The target is a DUF4286 domain-containing protein from Porphyromonas, shown in what may be a single domain: MDKYIYNITFHVSKAVSKEVLEYIKTSLIPIWNGYSHWDTPRLMRVHTPQEDVEAFALQYEVKSIDRLSEFNEHTDKALLLLLDAYPQKVMPFSVLMQEEVWDA

The starting binder is a nanobody, numbered sequentially rather than by an antibody scheme: DVQLVESGGGVVQPGGSLRLSCVASGYTSSIFLIGWYRQAPGKEREKVAHIIDGFIISYADSAKGRFTISRDESKNTVYLQMNSLRPEDTAAYYCRAILQGSFGDYWGQGTLVTVSS

Backbone model:
């Protein structure tokens, strides 16, 4: 069975990056864990050559595409509050990935 | 520049149906979020439904079971099928799009839906 990873990367102006990271840790992740049934959150700082931007990748394991439809109004609201609170300072980028297997 | 053009609004009786369309054009990156908001006179704009990444669909509680959001990728069009319409659904309906990896957050001009006898 293949595993899916939902990744959303936030590119954030350094002017607000500490505030945004704190929101992700203390509000977004707890809300998403409580309502989405997605598993195993992983939050990573993404090293980027852009000087005035920091990047944070949030990943969840999703066991099947059907579990993605469990995204609901509460999880949306937490995401939209972040985006609406920092206009022009937070750029989302998201991708659904599927694990490829190989013989190592 | 990104353009969002809504259509399909009109006047219907309670219990009727309407299908709204939003044609999106002029964007150079893919869409992170596209969906529908509405604003009734004297009220704040509220989410009705949206699609994130083309497959994560969400509805406001007031829309669940009556409204269906869908898209036709070949026409760059997102639809809102509204069934069992009620007078409280009367509002201006707006298309919203947020682009991947950019500051692009765009709104259409709106299409009016009136549900009355």
């Amino acid at each position: 069975m293949d595993k899916y990873i939902y990744n959303i990367t936030f590119h954030v102006s350094k002017a607000v990056s500490k505030e945004v990271l704190e929101y992700i840790k203390t509000s977004l992740i707890p809300i998403w864990n409580g309502y989405s049934h997605w598993d195993t959150p992983r939050l990573m700082r993404v090293h980027t050559p852009q000087e005035d931007v920091e990047a944070f990748a949030l990943q969840y394991e999703v066991k099947s595409i059907d579990r993605l439809s469990e995204f609901n109004e509460h999880t949306d609201k937490a995401l939209l509050l972040l985006l609406d609170a920092y206009p022009q300072k937070v750029m989302p980028f998201s991708v659904l990935m599927q694990e490829e297997v190989w013989d190592a | 520049d990104v353009q969002l053009v809504e259509s399909g609004g009109g006047v219907v009786q309670p219990g009727g149906s309407l299908r709204l369309s939003c044609v999106a054009s002029g964007y150079t990156s893919s869409i992170f979020l596209i969906g529908w908001y509405r604003q009734a006179p004297g009220k704040e704009r509220e989410k009705v439904a949206h699609i994130i990444d083309g497959f994560i669909i969400s509805y406001a509680d007031s829309a669940k079971g009556r409204f269906t959001i869908s898209r036709d990728e070949s026409k760059n069009t997102v639809y809102l099928q509204m069934n069992s319409l009620r007078p409280e659904d009367t509002a201006a309906y707006y298309c919203r799009a947020i682009l991947q990896g950019s500051f692009g957050d765009y709104w259409g001009q709106g299409t009016l839906v009136t549900v009355s006898s």

The site spans target strands and helices and their adjoining loops. Hydrophobic residues such as I8, L68, F71, L79, L80 and L83 lie beside the acidic E73, D76 and D84, while the stretch from Q88 to S94 offers both side chains and backbone. The nanobody meets this surface with all three CDRs and part of its framework. All structures and binding outcomes here are computed from models of the complex, not measured.

The first variant combines R96K, Q100K and F103L in CDR3. Binder R96 forms a salt bridge with target D84, binder Q100 rests on target F93 and hydrogen-bonds to the S94 backbone, and binder F103 lies against target Q88, K89 and M91. Predicted binding worsens sharply with these swaps. The complex cannot be modelled reliably, so the loss cannot be assigned to any one of them.

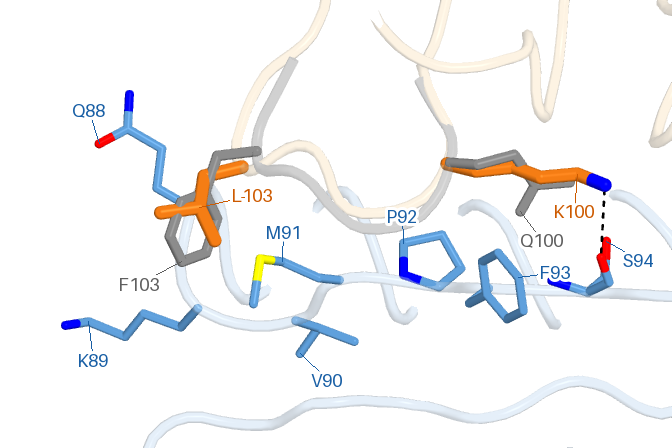
F103L and Q100K beside target residues Q88 to S94, with old side chains in gray, new ones in orange and target residues in blue. These views use one predicted model apiece and draw its polar contacts as dashes; a bond that most other predictions lack is treated as absent in the text.

The swap I52M alters a CDR2 residue that contacts target F71. In the modelled complex, this variant binds more favorably than the starting design. Methionine keeps the F71 contact. Elsewhere, binder F103 and D61 gain contacts with target V90 and E73 respectively, while binder H50 loses its hydrogen bond to target D76 and binder I56 leaves target Y6. A flexible, unbranched chain may fit the aromatic ring more easily. I52M is carried forward in the best design so far.

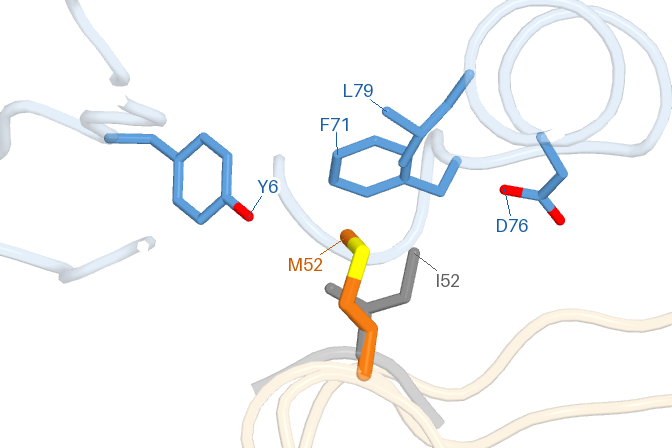
I52M with target Y6, F71, D76 and L79.

In CDR3, I98F enlarges a residue that only grazes target L80, L83 and P92. The predictions make this swap a loser for binding. The ring reaches L83, but binder F103 loses its backbone hydrogen bond to target Q88, and binder D61 packs less closely with target E73. In this setting, the added hydrophobic contact apparently does not pay for accommodating the ring.

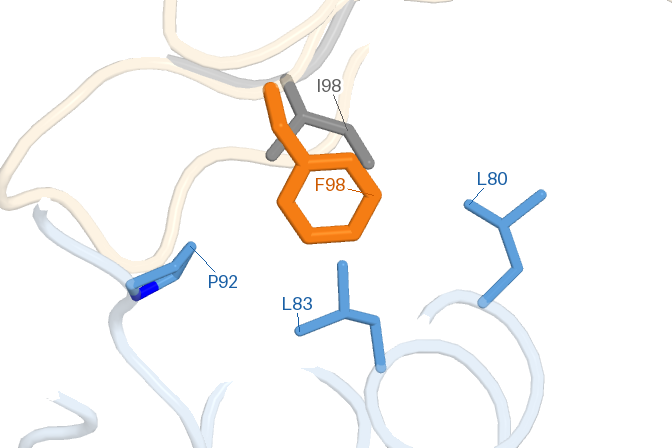
I98F with target L80, L83 and P92.

Another variant joins F32Y, L99K and Q100E. Binder F32, in CDR1, nestles among target I8, L79, P92 and S94, while binder L99 skims P92 and binder Q100 hydrogen-bonds to S94. With these swaps installed, the nanobody is expected to be a far inferior binder. No dependable arrangement of the complex emerges. A hydroxyl in a largely nonpolar pocket and new charges beside the target strand are all plausible costs.

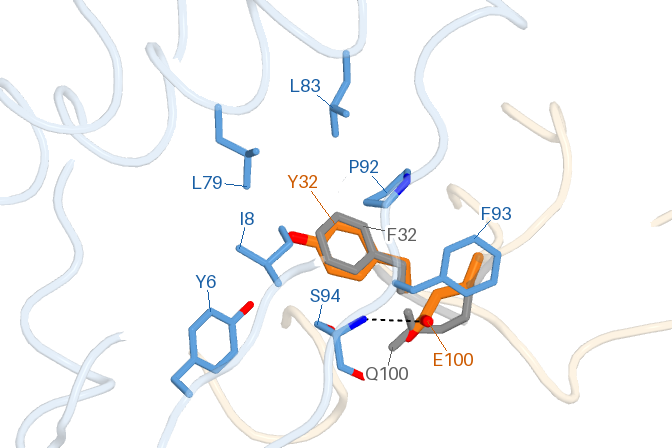
F32Y and Q100E with target I8, L79, P92, F93 and S94.

F32Y is also tried with L33N and D53G. Binder L33 lightly brushes target L80, and binder D53 hydrogen-bonds to target Y6 and S94. Computed binding falls steeply, and again the binder's placement is uncertain. Glycine cannot make the side-chain bonds of aspartate, and asparagine is a poor partner for leucine, but their effects cannot be separated from that of F32Y.

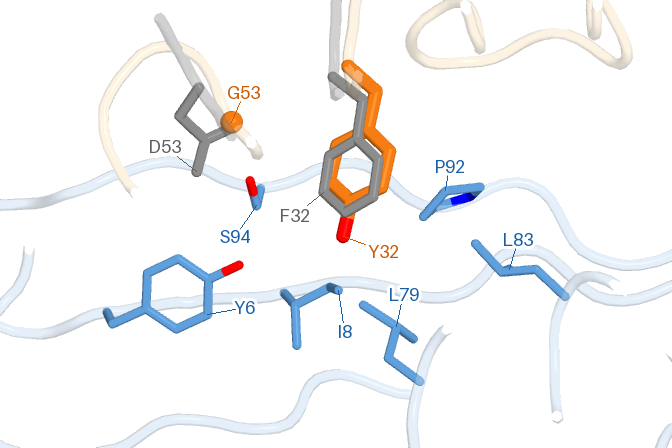
F32Y and D53G with target Y6, I8, L79, P92 and S94.

L33M, on its own, replaces the leucine at the edge of target L80. In the models, this variant binds about as favorably as the best design so far. Methionine makes fuller contact with L80, yet trading one medium-sized hydrophobic chain for another seems to matter little here. The leucine stays.

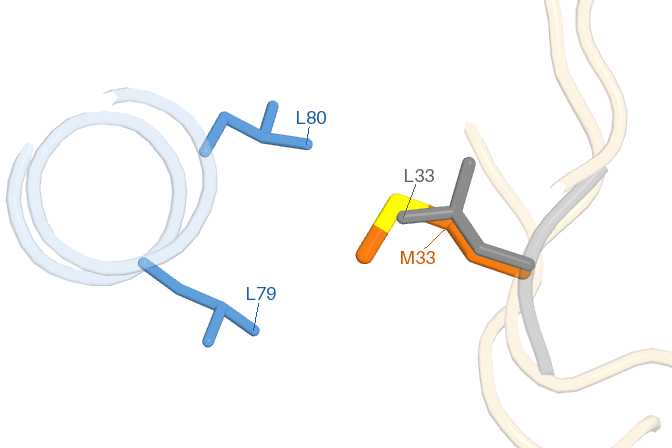
L33M with target L79 and L80.

The swap I56Y changes a CDR2 residue lying against target L68 and F71. By prediction, it is a heavy loser for binding. Tyrosine contacts F71 and D76 and hydrogen-bonds to the F71 backbone, but it gives up L68, and binder S58 loses its own contact with F71. The rigid, polar-tipped ring probably fits this hydrophobic patch too poorly for a new hydrogen bond to compensate.

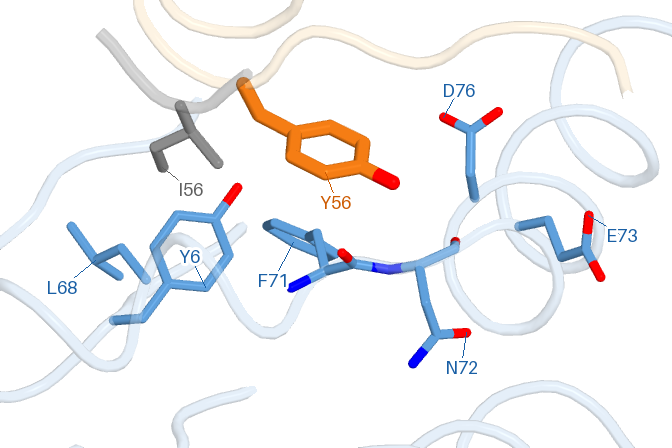
I56Y with target L68, F71 and D76.

S58Q, R96Y and G101R come together. Binder S58 touches target F71 and hydrogen-bonds to D76, binder R96 pairs with target D84, and binder G101 makes a backbone-to-backbone hydrogen bond with target P92. With all three in place, the nanobody is predicted to be a much poorer binder. The new arginine preserves the backbone bond and reaches target F93. However, the glutamine lies along target F71, N72 and D76 without the serine's hydrogen bond, and the tyrosine finds no lasting partner. Losing polar links to both aspartates is a likely cause.

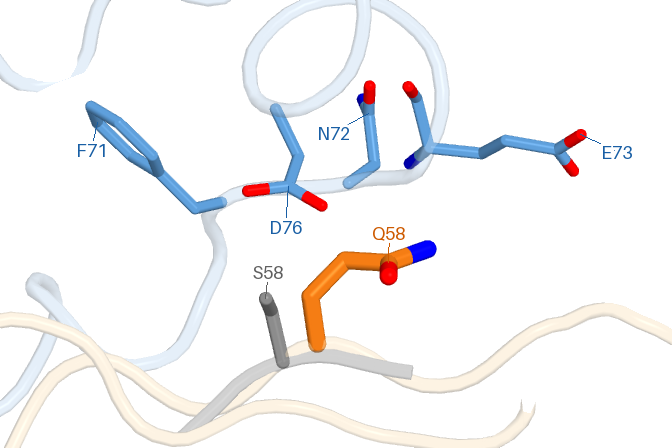
S58Q with target F71, N72, E73 and D76.

The next variant carries the reversion M52I with I56M and Q100S. Binder M52 and I56 both contact target F71, I56 also meets L68, and binder Q100 engages target F93 and S94. Modelled binding drops greatly. The restored isoleucine hardly reaches F71, and the new methionine contacts target Y6 and F71 but not L68. Serine still touches F93 but makes no hydrogen bonds to S94, probably because it is too short. Both CDR2 and CDR3 may therefore contribute to the loss.

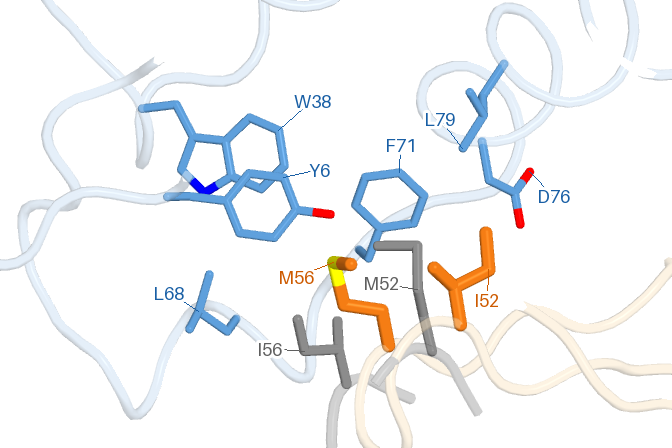
I56M and M52I with target Y6, L68, F71, D76 and L79.

S102Y places a large ring at a CDR3 position that makes only glancing contact with target M91 and P92. In the computed complex, this variant binds less favorably than the best design so far. Tyrosine meets target H11 and M91 and hydrogen-bonds to target Q50, but the neighboring binder F103 comes away from target Q88 and K89. The new contacts appear to be bought at the expense of more useful ones.

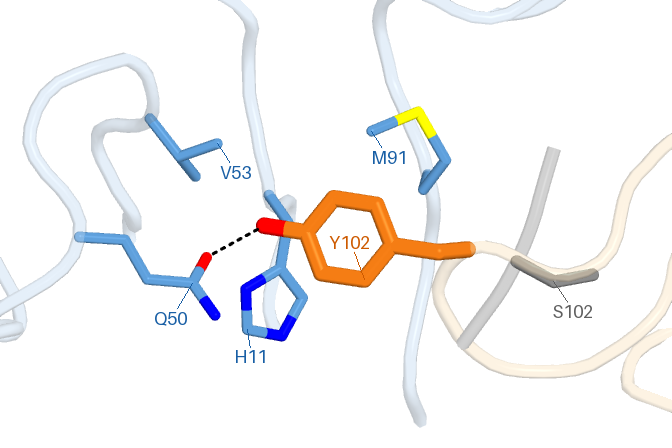
S102Y with target H11, Q50, V53 and M91.

I56M and Q100S are next combined with I98F. These replace the binder's isoleucine on target L68 and F71, its glutamine bonded to target S94, and its isoleucine near target L80, L83 and P92. The calculations mark the combination as a large loss for binding. Methionine contacts target Y6 and L68, phenylalanine settles on P92, and serine only skirts P92 and F93. The S94 hydrogen bonds from position 100 are again missing, which suggests, without proving, that Q100S is costly.

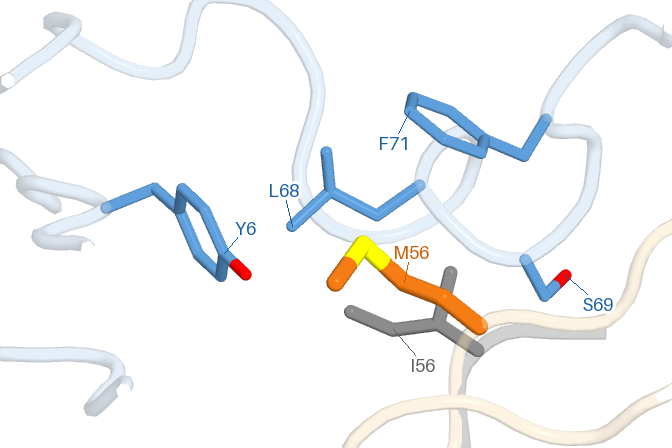
I56M with target Y6, L68, S69 and F71.

A further variant brings together M52V, S58N and Q100M. Binder M52 and S58 both touch target F71, S58 also bonds to D76, and binder Q100 bonds to target S94. With these swaps, the nanobody is expected to prove a greatly inferior binder. The models give no trustworthy complex to inspect. Valine has less reach than methionine, and methionine lacks the amide of glutamine, but either explanation remains conjecture.

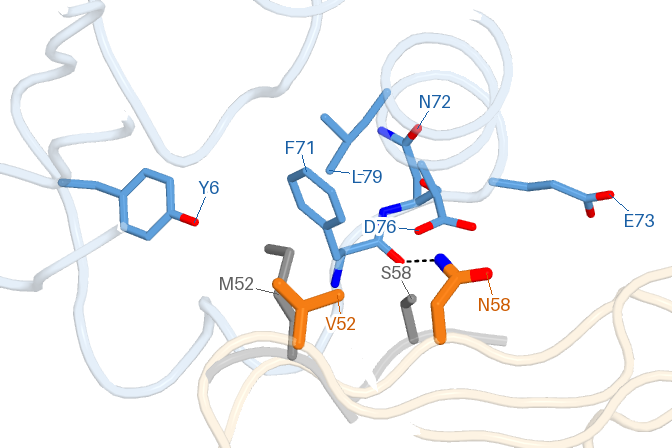
S58N and M52V with target F71, N72, D76 and L79.

D53E, Y59S and G101N alter the binder's aspartate bonded to target Y6 and S94, a tyrosine just within reach of target E73, and the glycine paired with the target P92 backbone. Predicted binding worsens severely. Asparagine retains the backbone bond and touches target F93, while serine has no stable contact. Glutamate keeps S94 but loses Y6, and binder Q100 loses a hydrogen bond to S94. The longer acid may disturb the polar network around that serine, although it is not tested alone.

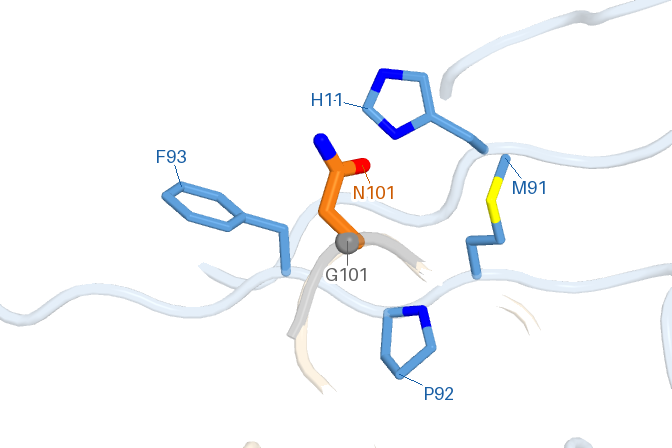
G101N with target H11, M91, P92 and F93.

Q100Y changes only the glutamine that rests on target F93 and hydrogen-bonds to S94. In the models, this variant binds far less favorably than the best design so far. No convincing bound structure is obtained. Because this swap is isolated, it shows that a change at position 100 can suffice for a large predicted loss. Together with the earlier replacements, it suggests that both the length and the amide of glutamine matter.

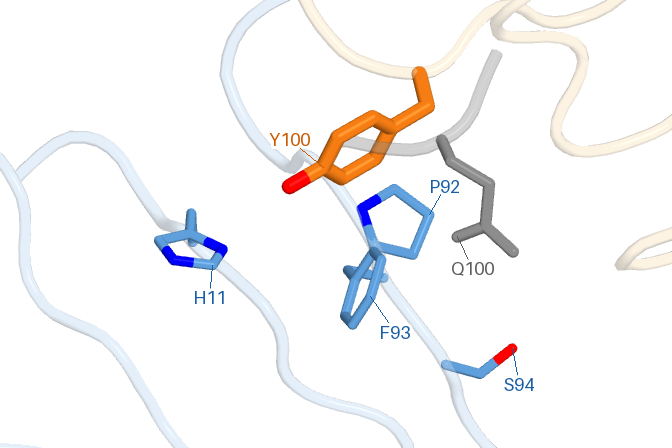
Q100Y with target H11, P92, F93 and S94.

I98S shortens the residue that sits loosely by target L80, L83 and P92. On the computed evidence, it is a loser for binding. Serine makes no persistent target contact, and CDR2 contacts rearrange: binder H50 and M52 gain target L80 and L79 respectively, while binder I56 loses target L68. Even light hydrophobic cover seems preferable to a small polar group beside these leucines.

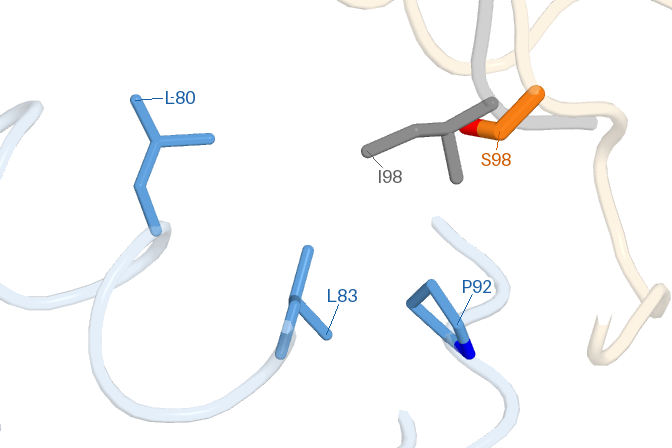
I98S with target L80, L83 and P92.

I56M and I98F return, this time with D105S. Binder I56 contacts target L68 and F71, binder I98 lies near target L80 and L83, and binder D105 sits close to the like-charged target D84. With these swaps installed, the nanobody is predicted to be a superior binder. Methionine spreads across target Y6, W38, L68 and F71, phenylalanine covers L80 and L83, and serine has no regular partner. Binder L33 and H50 also close on L80, and H50 regains its bond to target D76.

Relief of charge repulsion and fuller hydrophobic packing are both plausible reasons, and no swap can take sole credit. I98F is unfavorable alone, and the same pair fares badly with Q100S, so context evidently matters. All three swaps are carried forward.

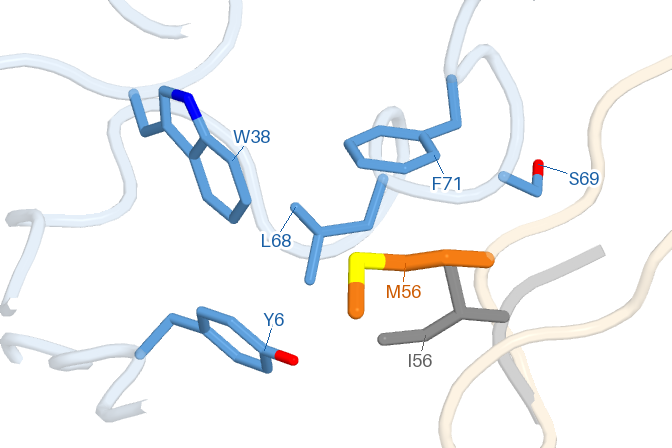
I56M with target Y6, W38, L68, S69 and F71.

F32Y, S102M and F103Y are then made together. Binder F32 occupies the pocket of target I8, L79, P92 and S94, binder S102 borders target M91 and P92, and binder F103 runs along target Q88 to M91. Computed binding declines sharply. Y103 keeps its predecessor's contacts and adds target P87, while M102 scarcely meets M91. Y32 retains P92 and touches target L83 but leaves I8, L79 and S94. Displacement from that pocket is a likely cost, consistent with the other variants containing F32Y, though the swap is never isolated.

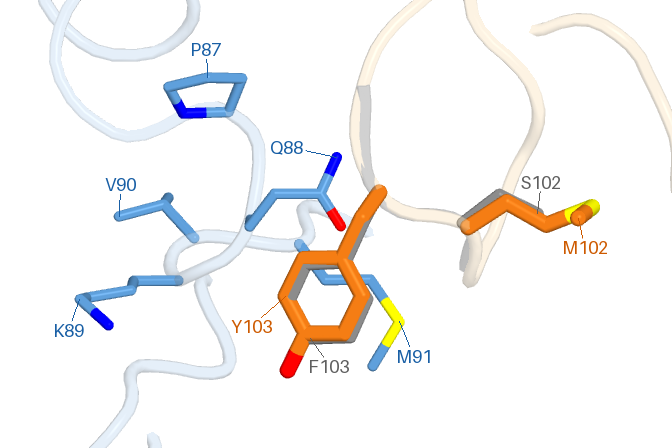
F103Y and S102M with target P87, Q88, K89, V90 and M91.

The best design overall carries I52M, I56M, I98F and D105S. It is predicted to bind far better than the starting nanobody, and its interface is modelled with confidence.

Its sequence is: DVQLVESGGGVVQPGGSLRLSCVASGYTSSIFLIGWYRQAPGKEREKVAHIMDGFMISYADSAKGRFTISRDESKNTVYLQMNSLRPEDTAAYYCRAFLQGSFGSYWGQGTLVTVSS

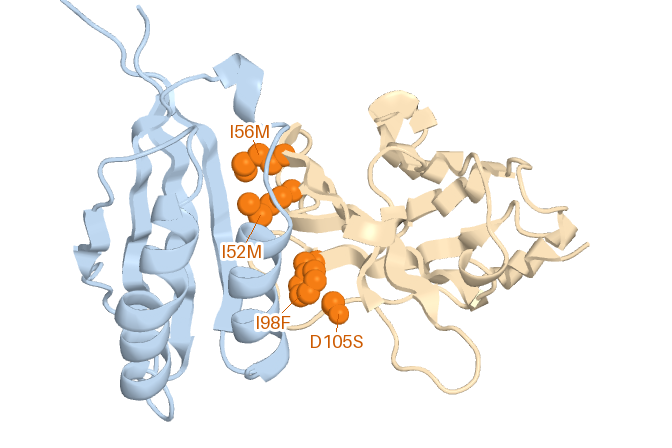
The whole final complex, with the target in pale blue, the binder in pale orange and side chains that differ from the start as orange spheres.

For this target, the predictions favor hydrophobic coverage held in place by well-matched polar contacts. Binder F32 fills the pocket at target I8, L79 and P92, and binder F103 follows target Q88 to M91. Flexible methionines at binder positions 52 and 56 suit the patch around target F71, with binder F55 covering target L68 and L96. Position 98 prefers a hydrophobic side chain facing target L80 and L83, although phenylalanine is favored only alongside I56M and D105S. Position 33 accepts leucine or methionine.

Among the binder's polar residues, the models favor keeping Q100 and D53 at target S94, with G101 paired to the target P92 backbone. Binder K47, H50 and S58 complement target D76, while R96 and a neutral residue at 105 suit target D84. The changes to avoid are replacing Q100, putting tyrosine at 56 or 102 and probably at 32, and placing serine at 98. An added contact is not enough for a predicted gain, particularly when it displaces a neighbor's.